Biochemist: What is the target, and where does the binder sit?

Structural biologist: It is a BolA family transcriptional regulator from Gammaproteobacteria. A nanobody sits against a helical surface and the neighbouring strand. Every structure and binding effect here is computed, not measured.

Biochemist: The target sequence is: MSIQQSINASLKESFNPTELIIKNQSHLHKNHDEYRENSHFSVTIVSKCFEGISRINRHKMVYNSLRALLKKNIHALKIKAMTPQEYS

The starting nanobody is: QVQLQESGGGLVQAGGSLTLSCAVSGLTDSLSTMGWFRQAPGKEREFVAAINWVLGTTYYTDSVKGRFTISRDNAKNTVFLQMNSLKPEDTAVYYCAATSDMLINGPDNPDDYDYWGQGTQVTVSS

Backbone model:
């Protein structure tokens, strides 16, 4: 299972999202001495789980769901966590 | 839009201290990581320190560890860089930078930062 497939599975299980868009953006970040695939991801996630939750706490919830994956190779995670009302 | 304004630069003797501030305005709710970079004349911009606003995790380049401390003030949307035991090689223009990305395993790449201040000069005389 790829890192991106693992992110997708974890977020679906944790948040039952109405929308989940994951983009691998690693190719945009080549200034390091070592190029690494699967280093930069953008996640847009829409879930009722975020209702009444601040942006900071939504980001913590998403981070905690992905904690084991983030320890391996993920350098950066852009998170856009919204409620269904915010997305519409 | 996010706007960053540095302050606190100046001239200081070697061994002295300065505190830099970065005031953040605009749509600050989108930010996750803030950092400090510096650029000496004729050199590339280099990483100094970063803080993840979400997790509170701090990062430092090796040459400043133990001398510099990055911190933030949630109430004022301000990030600070406390610089102690300053050396002539710390002389540079210091830039505040910010991004919406959670930079987890290496906040040292300037290409990962979306917003930049105009810089503040720090000069350390021997």
């Amino acid at each position: 299972m790829s890192i991106q497939q693992s992110i997708n599975a974890s977020l679906k299980e944790s948040f039952n999202p109405t929308e989940l868009i994951i983009k691998n953006q690693s190719h945009l970040h080549k200034n390091h001495d070592e190029y690494r695939e699967n280093s930069h991801f953008s996640v847009t996630i829409v879930s009722k789980c975020f209702e009444g939750i601040s942006r900071i706490n939504r980001h913590k919830m998403v981070y905690n769901s992905l904690r084991a994956l983030l320890k391996k190779n993920i350098h950066a995670l852009k998170i856009k966590a919204m409620t269904p009302q915010e997305y519409s | 839009q996010v706007q960053l304004q540095e302050s606190g630069g100046g001239l200081v003797q070697a061994g002295g201290s300065l505190t830099l501030s970065c005031a953040v305005s605009g749509l600050t709710d989108s930010l996750s990581t803030m950092g400090w970079f510096r650029q000496a004349p004729g050199k590339e911009r280099e990483f100094v320190a970063a803080i993840n606003w979400v997790l509170g995790t701090t990062y430092y380049t090796d040459s400043v560890k133990g001398r510099f401390t990055i911190s933030r003030d949630n109430a004022k949307n301000t990030v600070f860089l406390q610089m102690n035991s300053l050396k002539p090689e710390d002389t540079a223009v210091y830039y505040c930078a910010a991004t919406s990305d959670m930079l987890i395993n290496g906040p040292d790449n300037p290409d990962d930062y979306d917003y930049w201040g105009q810089g503040t000069q720090v000069t350390v005389s021997s």

Numbering runs sequentially along each chain, with no antibody scheme. How do they meet?

Structural biologist: The binder's CDR1 hydrogen-bonds to target R55, while CDR2 rests against target I56, H59, K60 and Y63. CDR3 runs along the strand, with binder M102 and I104 pairing backbone to backbone with target L77 and H75, respectively.

Biochemist: The first trial changes the binder's S to E at position 30 and G to L at position 106. What happens?

Structural biologist: Predicted binding is about the same, so neither is kept. In CDR1, E30 only grazes target R55, as serine does. In CDR3, L106 keeps the hydrogen bond to target H75, which uses the binder's backbone and so needs no particular side chain.

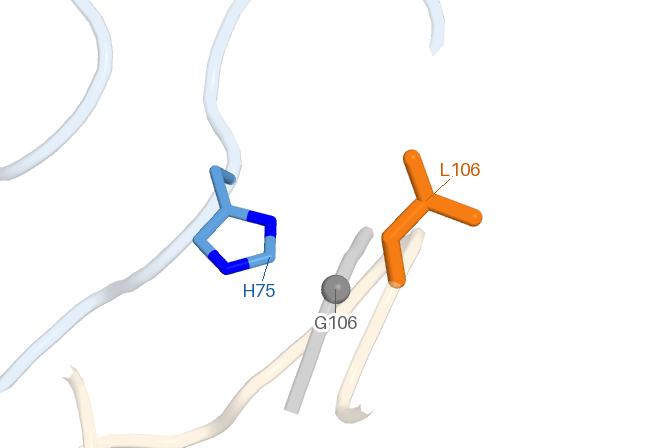
G to L at position 106 beside target H75, with the old side chain gray, the new one orange and target residues blue. Only one of the repeated predictions is pictured each time, with dashes for its possible hydrogen bonds; only those that persist from model to model count as bonds in the text.

Biochemist: What about N to K at position 105, in CDR3?

Structural biologist: It performs comparably in silico and is not adopted. Like asparagine, lysine donates hydrogen bonds to the backbone of target L70 and I74. Backbone pairing with target H75 gives way to packing.

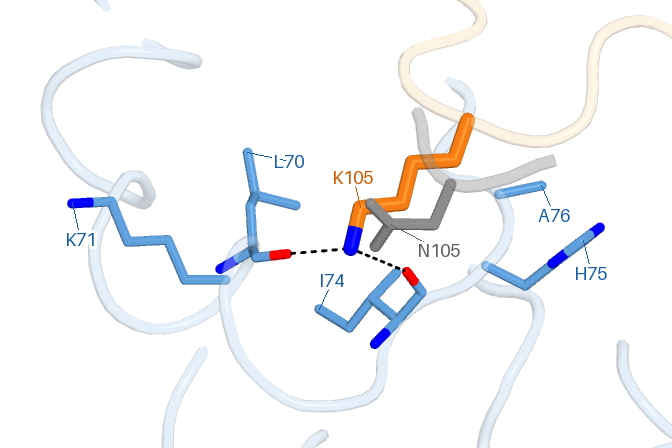
N to K at position 105, with target L70, I74 and H75.

Biochemist: And S to Y at position 100, also in CDR3?

Structural biologist: Binding is about as likely, by the model, so serine stays. Serine brushes target K78, whereas tyrosine brushes target R55 and H59 in a shifted pose. Binder D29 gains a salt bridge to target R55, but M102 and I104 lose their backbone pairing, perhaps cancelling the gain.

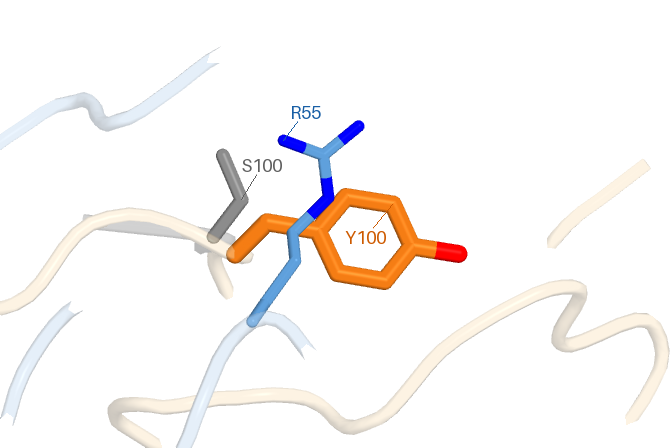
S to Y at position 100 near target R55, with the old binder laid onto the new pose.

Biochemist: Suppose we combine L to V at position 55, in CDR2, with M to F at position 102, in CDR3.

Structural biologist: That is predicted to impair binding, and both are dropped. The original side chains lie against target Y63, and the variant has no reliable pose. A shorter valine or a stiffer phenylalanine might fit poorly, but we cannot separate them.

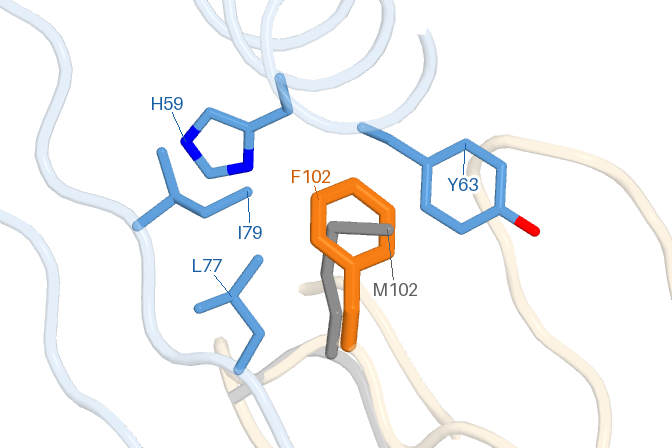
M to F at position 102, with target H59, Y63, L77 and I79.

Biochemist: How about S to V at position 30 with D to N at position 101?

Structural biologist: The pair leaves predicted binding essentially unchanged and is set aside. Valine turns a glancing contact into packing against target R55, I56 and H59. In CDR3, residue 101 loses its charge and moves from target K78 to A76, so gains and losses may balance.

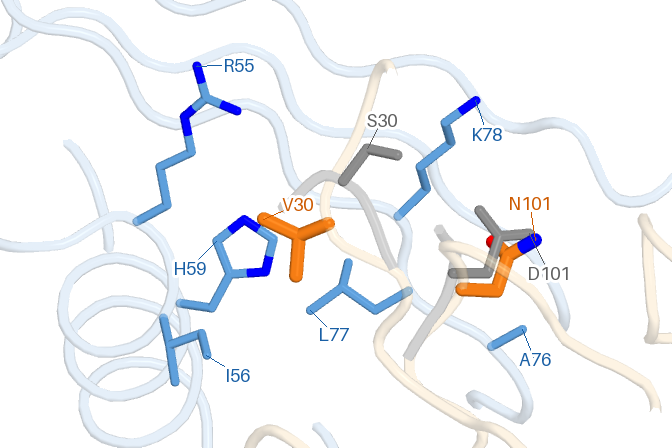
S to V at position 30 and D to N at position 101, with target R55, I56, H59, A76 and K78.

Biochemist: What comes of S to T at position 30 with S to Y at position 32?

Structural biologist: This variant underperforms in silico, so the starting design stands. Both CDR1 serines skim target R55, and S32 also skims target H59. Afterwards, no dependable pose emerges. Tyrosine could crowd the helix, though this trial does not isolate it.

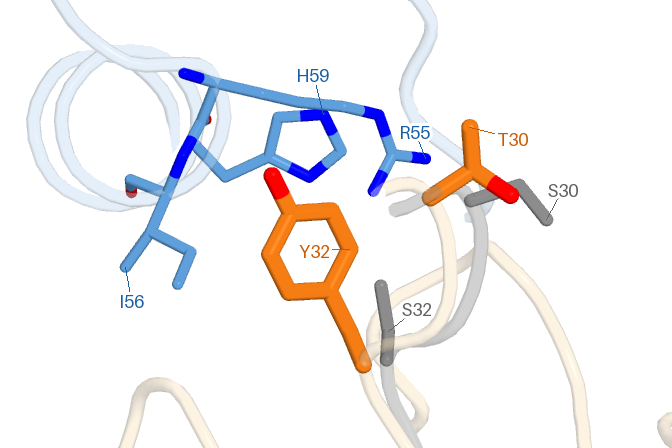
S to T at position 30 and S to Y at position 32, with target R55, I56 and H59.

Biochemist: And W to V at position 53, in CDR2?

Structural biologist: It is predicted to improve binding and becomes the best design so far. Tryptophan has no stable target contact and valine only grazes target I56, but the pose shifts. Binder S32 now hydrogen-bonds to target H59, and D101 forms salt bridges with target K78 and K80. The backbone pairing slides along the strand, joining binder M102 to target I79 and binder I104 to target L77. Removing bulk may allow this new seating.

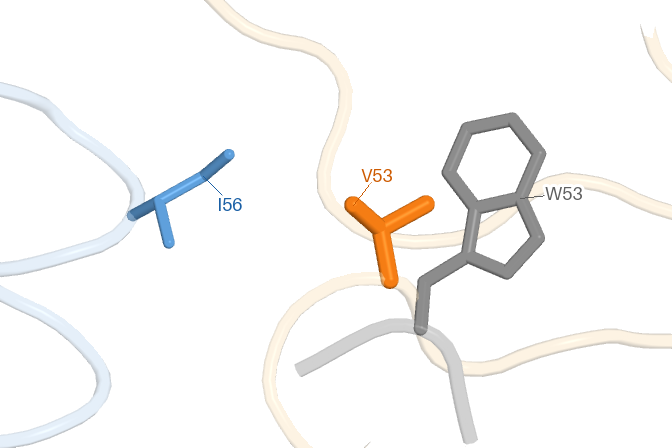
W to V at position 53, beside target I56.

Biochemist: On that design, what does D to E at position 101 do?

Structural biologist: The binder is less likely to bind, by the model, so aspartate stays. Glutamate lies against target A76 instead of bridging to target K78 and K80. The pose shifts and the new backbone pairing is lost. Charge alone seems insufficient, and side-chain length probably matters.

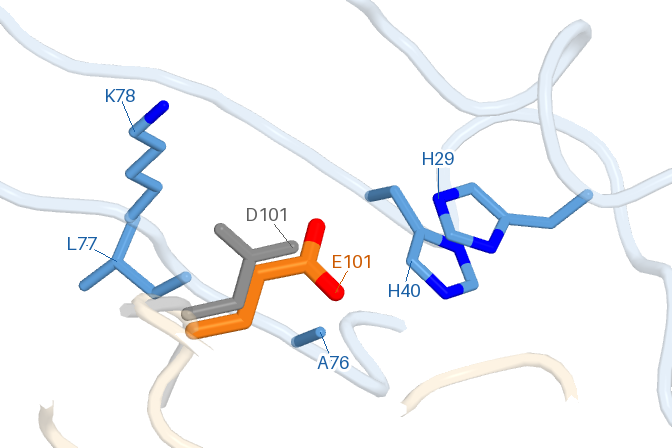
D to E at position 101, with target A76, L77 and K78 and the old binder laid onto the new pose.

Biochemist: What about V to Y at position 53?

Structural biologist: Tyrosine underperforms in silico, and valine remains. Each makes only slight contact with target I56, and packing is even gained elsewhere, so contacts do not explain it. With tryptophan also behind valine, this position seems to disfavor large aromatics.

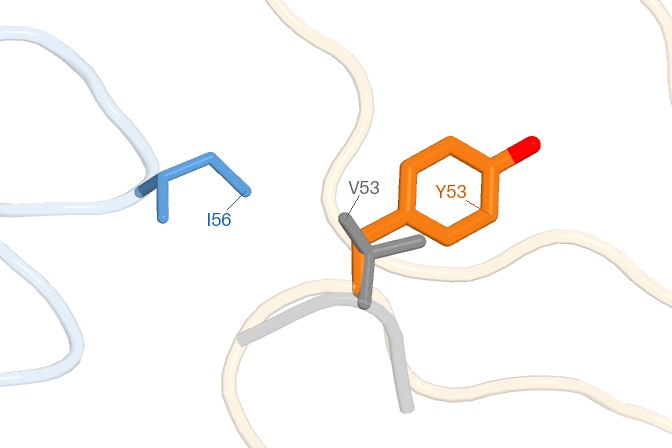
V to Y at position 53, beside target I56.

Biochemist: Take L to E at position 55 together with I to Q at position 104.

Structural biologist: They are predicted to impair binding severely and are discarded. Binder L55 rests on target Y63, and binder I104 on target Y63 and L77. The variant finds no trustworthy pose. Polar groups probably suit this hydrophobic patch poorly, though either change could be responsible.

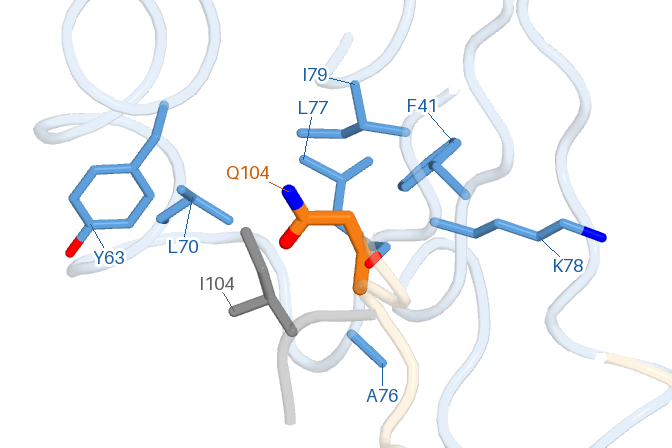
I to Q at position 104, with target Y63, L70 and L77 and the variant laid onto the earlier design's pose.

Biochemist: And P to V at position 107, in CDR3?

Structural biologist: Valine outperforms proline in silico and joins the best design so far. Neither holds a steady contact with the target, though binder N105 gains packing against target A76. Releasing proline's backbone constraint may help the loop settle, but the contacts say little.

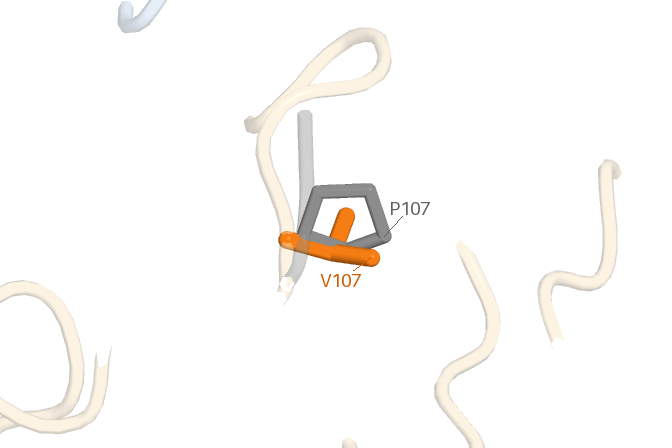
P to V at position 107, with no target residue close enough to be drawn.

Biochemist: How does I to F at position 104 fare?

Structural biologist: Predicted binding hardly moves, so isoleucine stays. Phenylalanine keeps the packing against target Y63 and L70 and the backbone bond to target L77, although it no longer packs against L77. The patch appears to accept either hydrophobic shape.

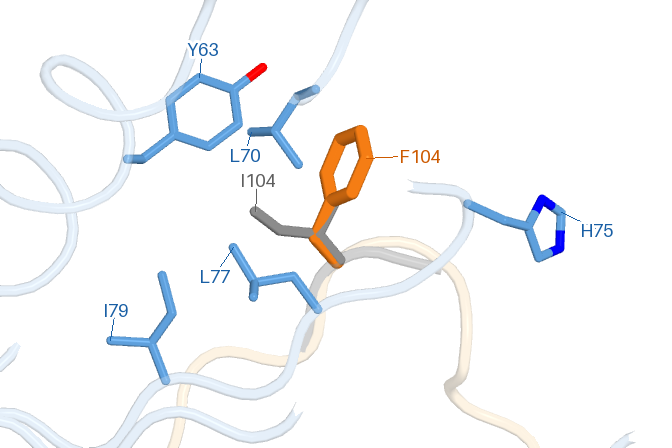
I to F at position 104, with target Y63, L70 and L77.

Biochemist: What if we pair L to P at position 55 with N to K at position 105?

Structural biologist: The result is more likely to bind, by the model, and both enter the best design so far. Proline keeps leucine's contact with target Y63 and may stiffen CDR2. Binder V54 gains packing with target Y63, and binder M102 with target V62. Lysine hydrogen-bonds to the backbone of target L70 and I74, where asparagine bonds to that of H75. This trial alone cannot divide the credit.

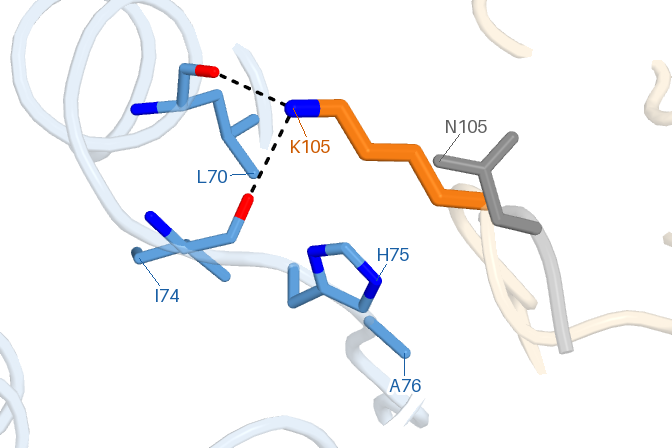
N to K at position 105, with target L70, I74, H75 and A76.

Biochemist: What about S to L at position 32?

Structural biologist: That is predicted to impair binding and is not kept. Leucine lies against target I56 and H59 but cannot make serine's hydrogen bond to H59. Binder S30 also loses its packing with target I56. A small polar side chain seems to fit better.

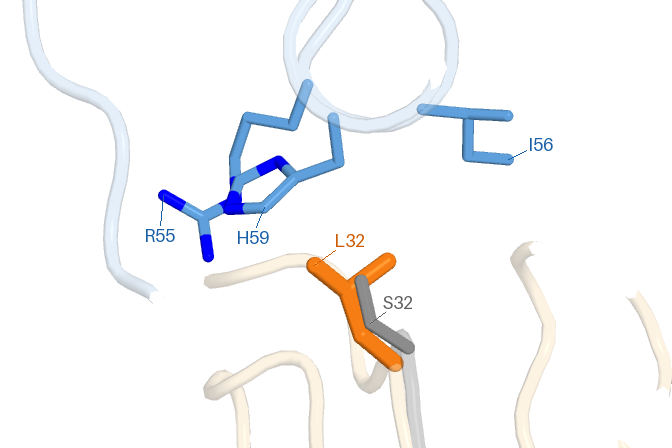
S to L at position 32, with target R55, I56 and H59.

Biochemist: And S to L at position 32 plus T to S at position 57?

Structural biologist: This also underperforms the best design so far in silico, so both are dropped. Leucine again trades the hydrogen bond to target H59 for packing, and binder D101 loses its salt bridge to target K78. Residue 57, in CDR2, makes no lasting target contact in either form.

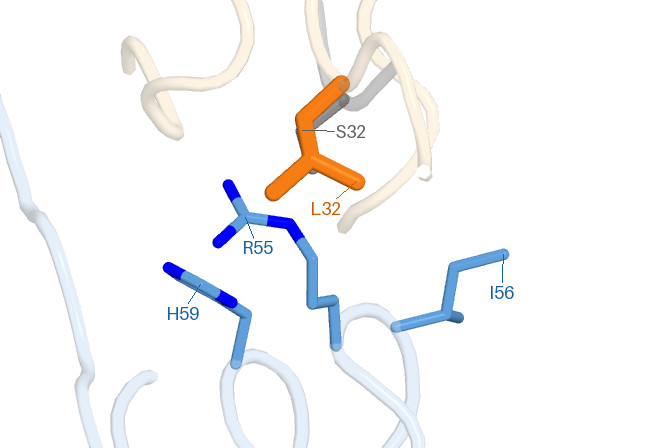
S to L at position 32, in the variant also changed at position 57, with target R55, I56 and H59.

Biochemist: What follows from T to D at position 33, in CDR1?

Structural biologist: The design is far less likely to bind, by the model, so threonine stays. Neither residue engages the target steadily, yet binder D29 loses the salt bridge it now has with target R55, and binder S30 leaves target I56. Threonine may support the loop's shape.

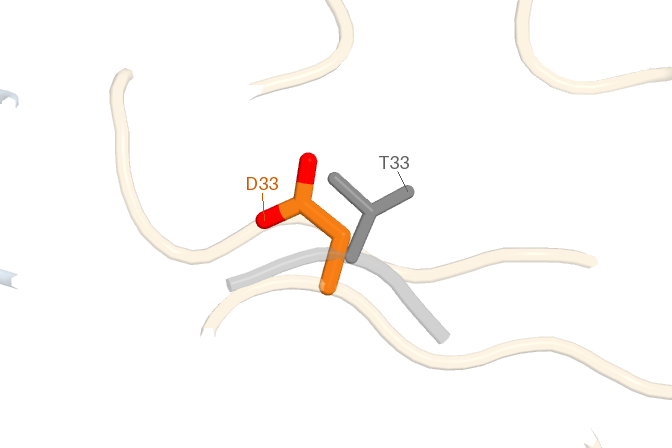
T to D at position 33, with no target residue close enough to be drawn.

Biochemist: And D to P at position 101?

Structural biologist: Proline underperforms by a wide margin in silico and is discarded. Aspartate bridges to target K78 and K80, whereas the variant has no reliable pose. Proline removes the charge and may also distort the backbone beside the strand pairing.

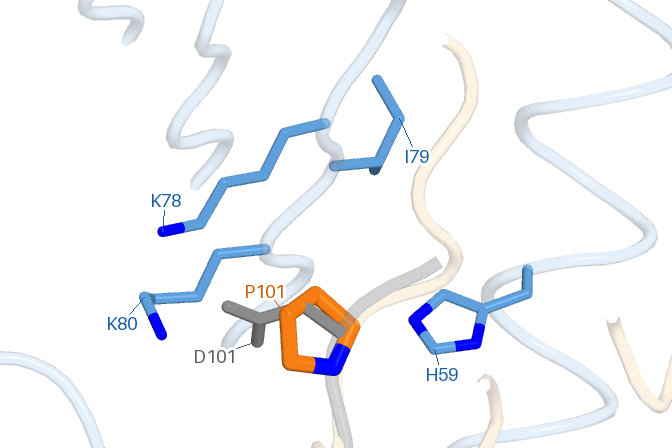
D to P at position 101, with target K78, I79 and K80 and the variant laid onto the earlier design's pose.

Biochemist: What does K to N at position 105 show?

Structural biologist: Binding is about equally likely, by the model, and lysine is retained. Asparagine hydrogen-bonds to the backbone of target H75 instead of L70 and I74, and packs against target A76 instead of H75. This suggests that the earlier paired gain comes mainly from proline at position 55.

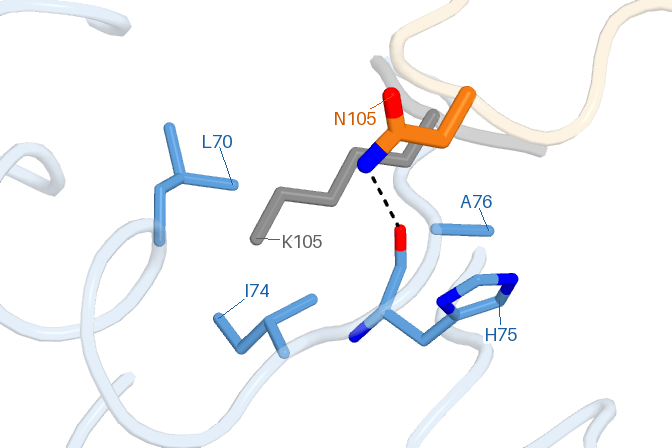
K to N at position 105, with target L70, I74, H75 and A76.

Biochemist: How about D to E at position 111, in CDR3?

Structural biologist: It makes no real difference in silico, so aspartate stays. In this pose, neither side chain has a consistent partner on the target.

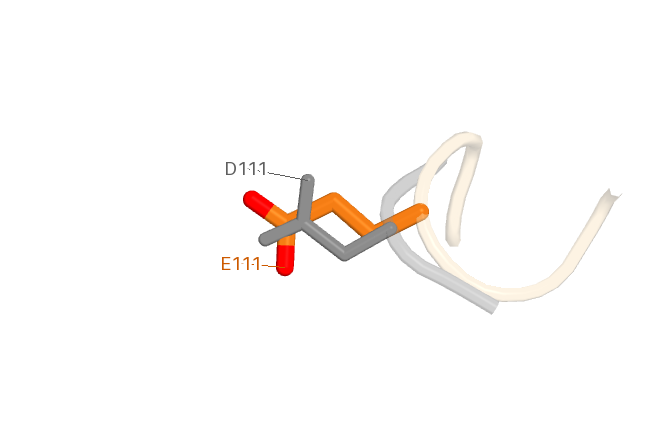
D to E at position 111, with no target residue close enough to be drawn.

Biochemist: Which design is best overall?

Structural biologist: The one carrying W to V at position 53, L to P at position 55, N to K at position 105 and P to V at position 107. It far outperforms the start in silico, with a confidently predicted interface.

Its sequence is: QVQLQESGGGLVQAGGSLTLSCAVSGLTDSLSTMGWFRQAPGKEREFVAAINVVPGTTYYTDSVKGRFTISRDNAKNTVFLQMNSLKPEDTAVYYCAATSDMLIKGVDNPDDYDYWGQGTQVTVSS

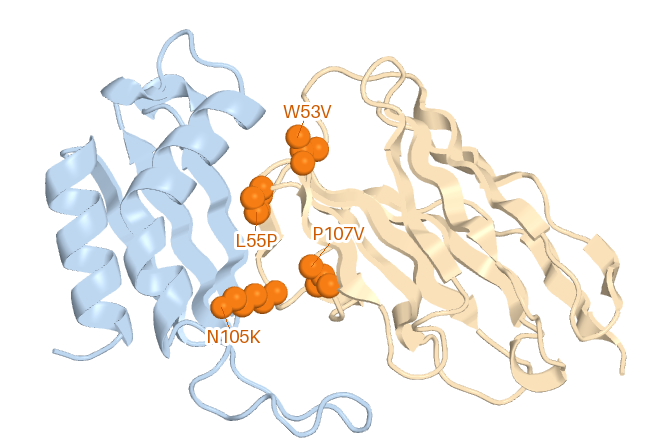
The whole final complex, with the target pale blue, the binder pale orange and side chains that differ from the start as orange spheres.

Biochemist: So what does this target want from a binder?

Structural biologist: The predictions favor a CDR3 that pairs with the target's strand at L77 and I79, with hydrophobic binder residues at positions 102 and 104 covering target Y63 and its neighbours. Binder position 101 suits aspartate, reaching target K78 and K80, with binder D112 also bridging to K78. Position 105 accepts either hydrogen-bond donor tried.

Along the helix, they favor binder D29 facing target R55, a small polar S32 facing target H59, and compact V53, V54 and P55 against target I56, K60 and Y63. Away from direct contact, binder T33 and V107 are preferred.

On the binder, they argue against large aromatics at position 53, leucine at 32, aspartate at 33, glutamate or proline at 101, and making 55 and 104 polar together.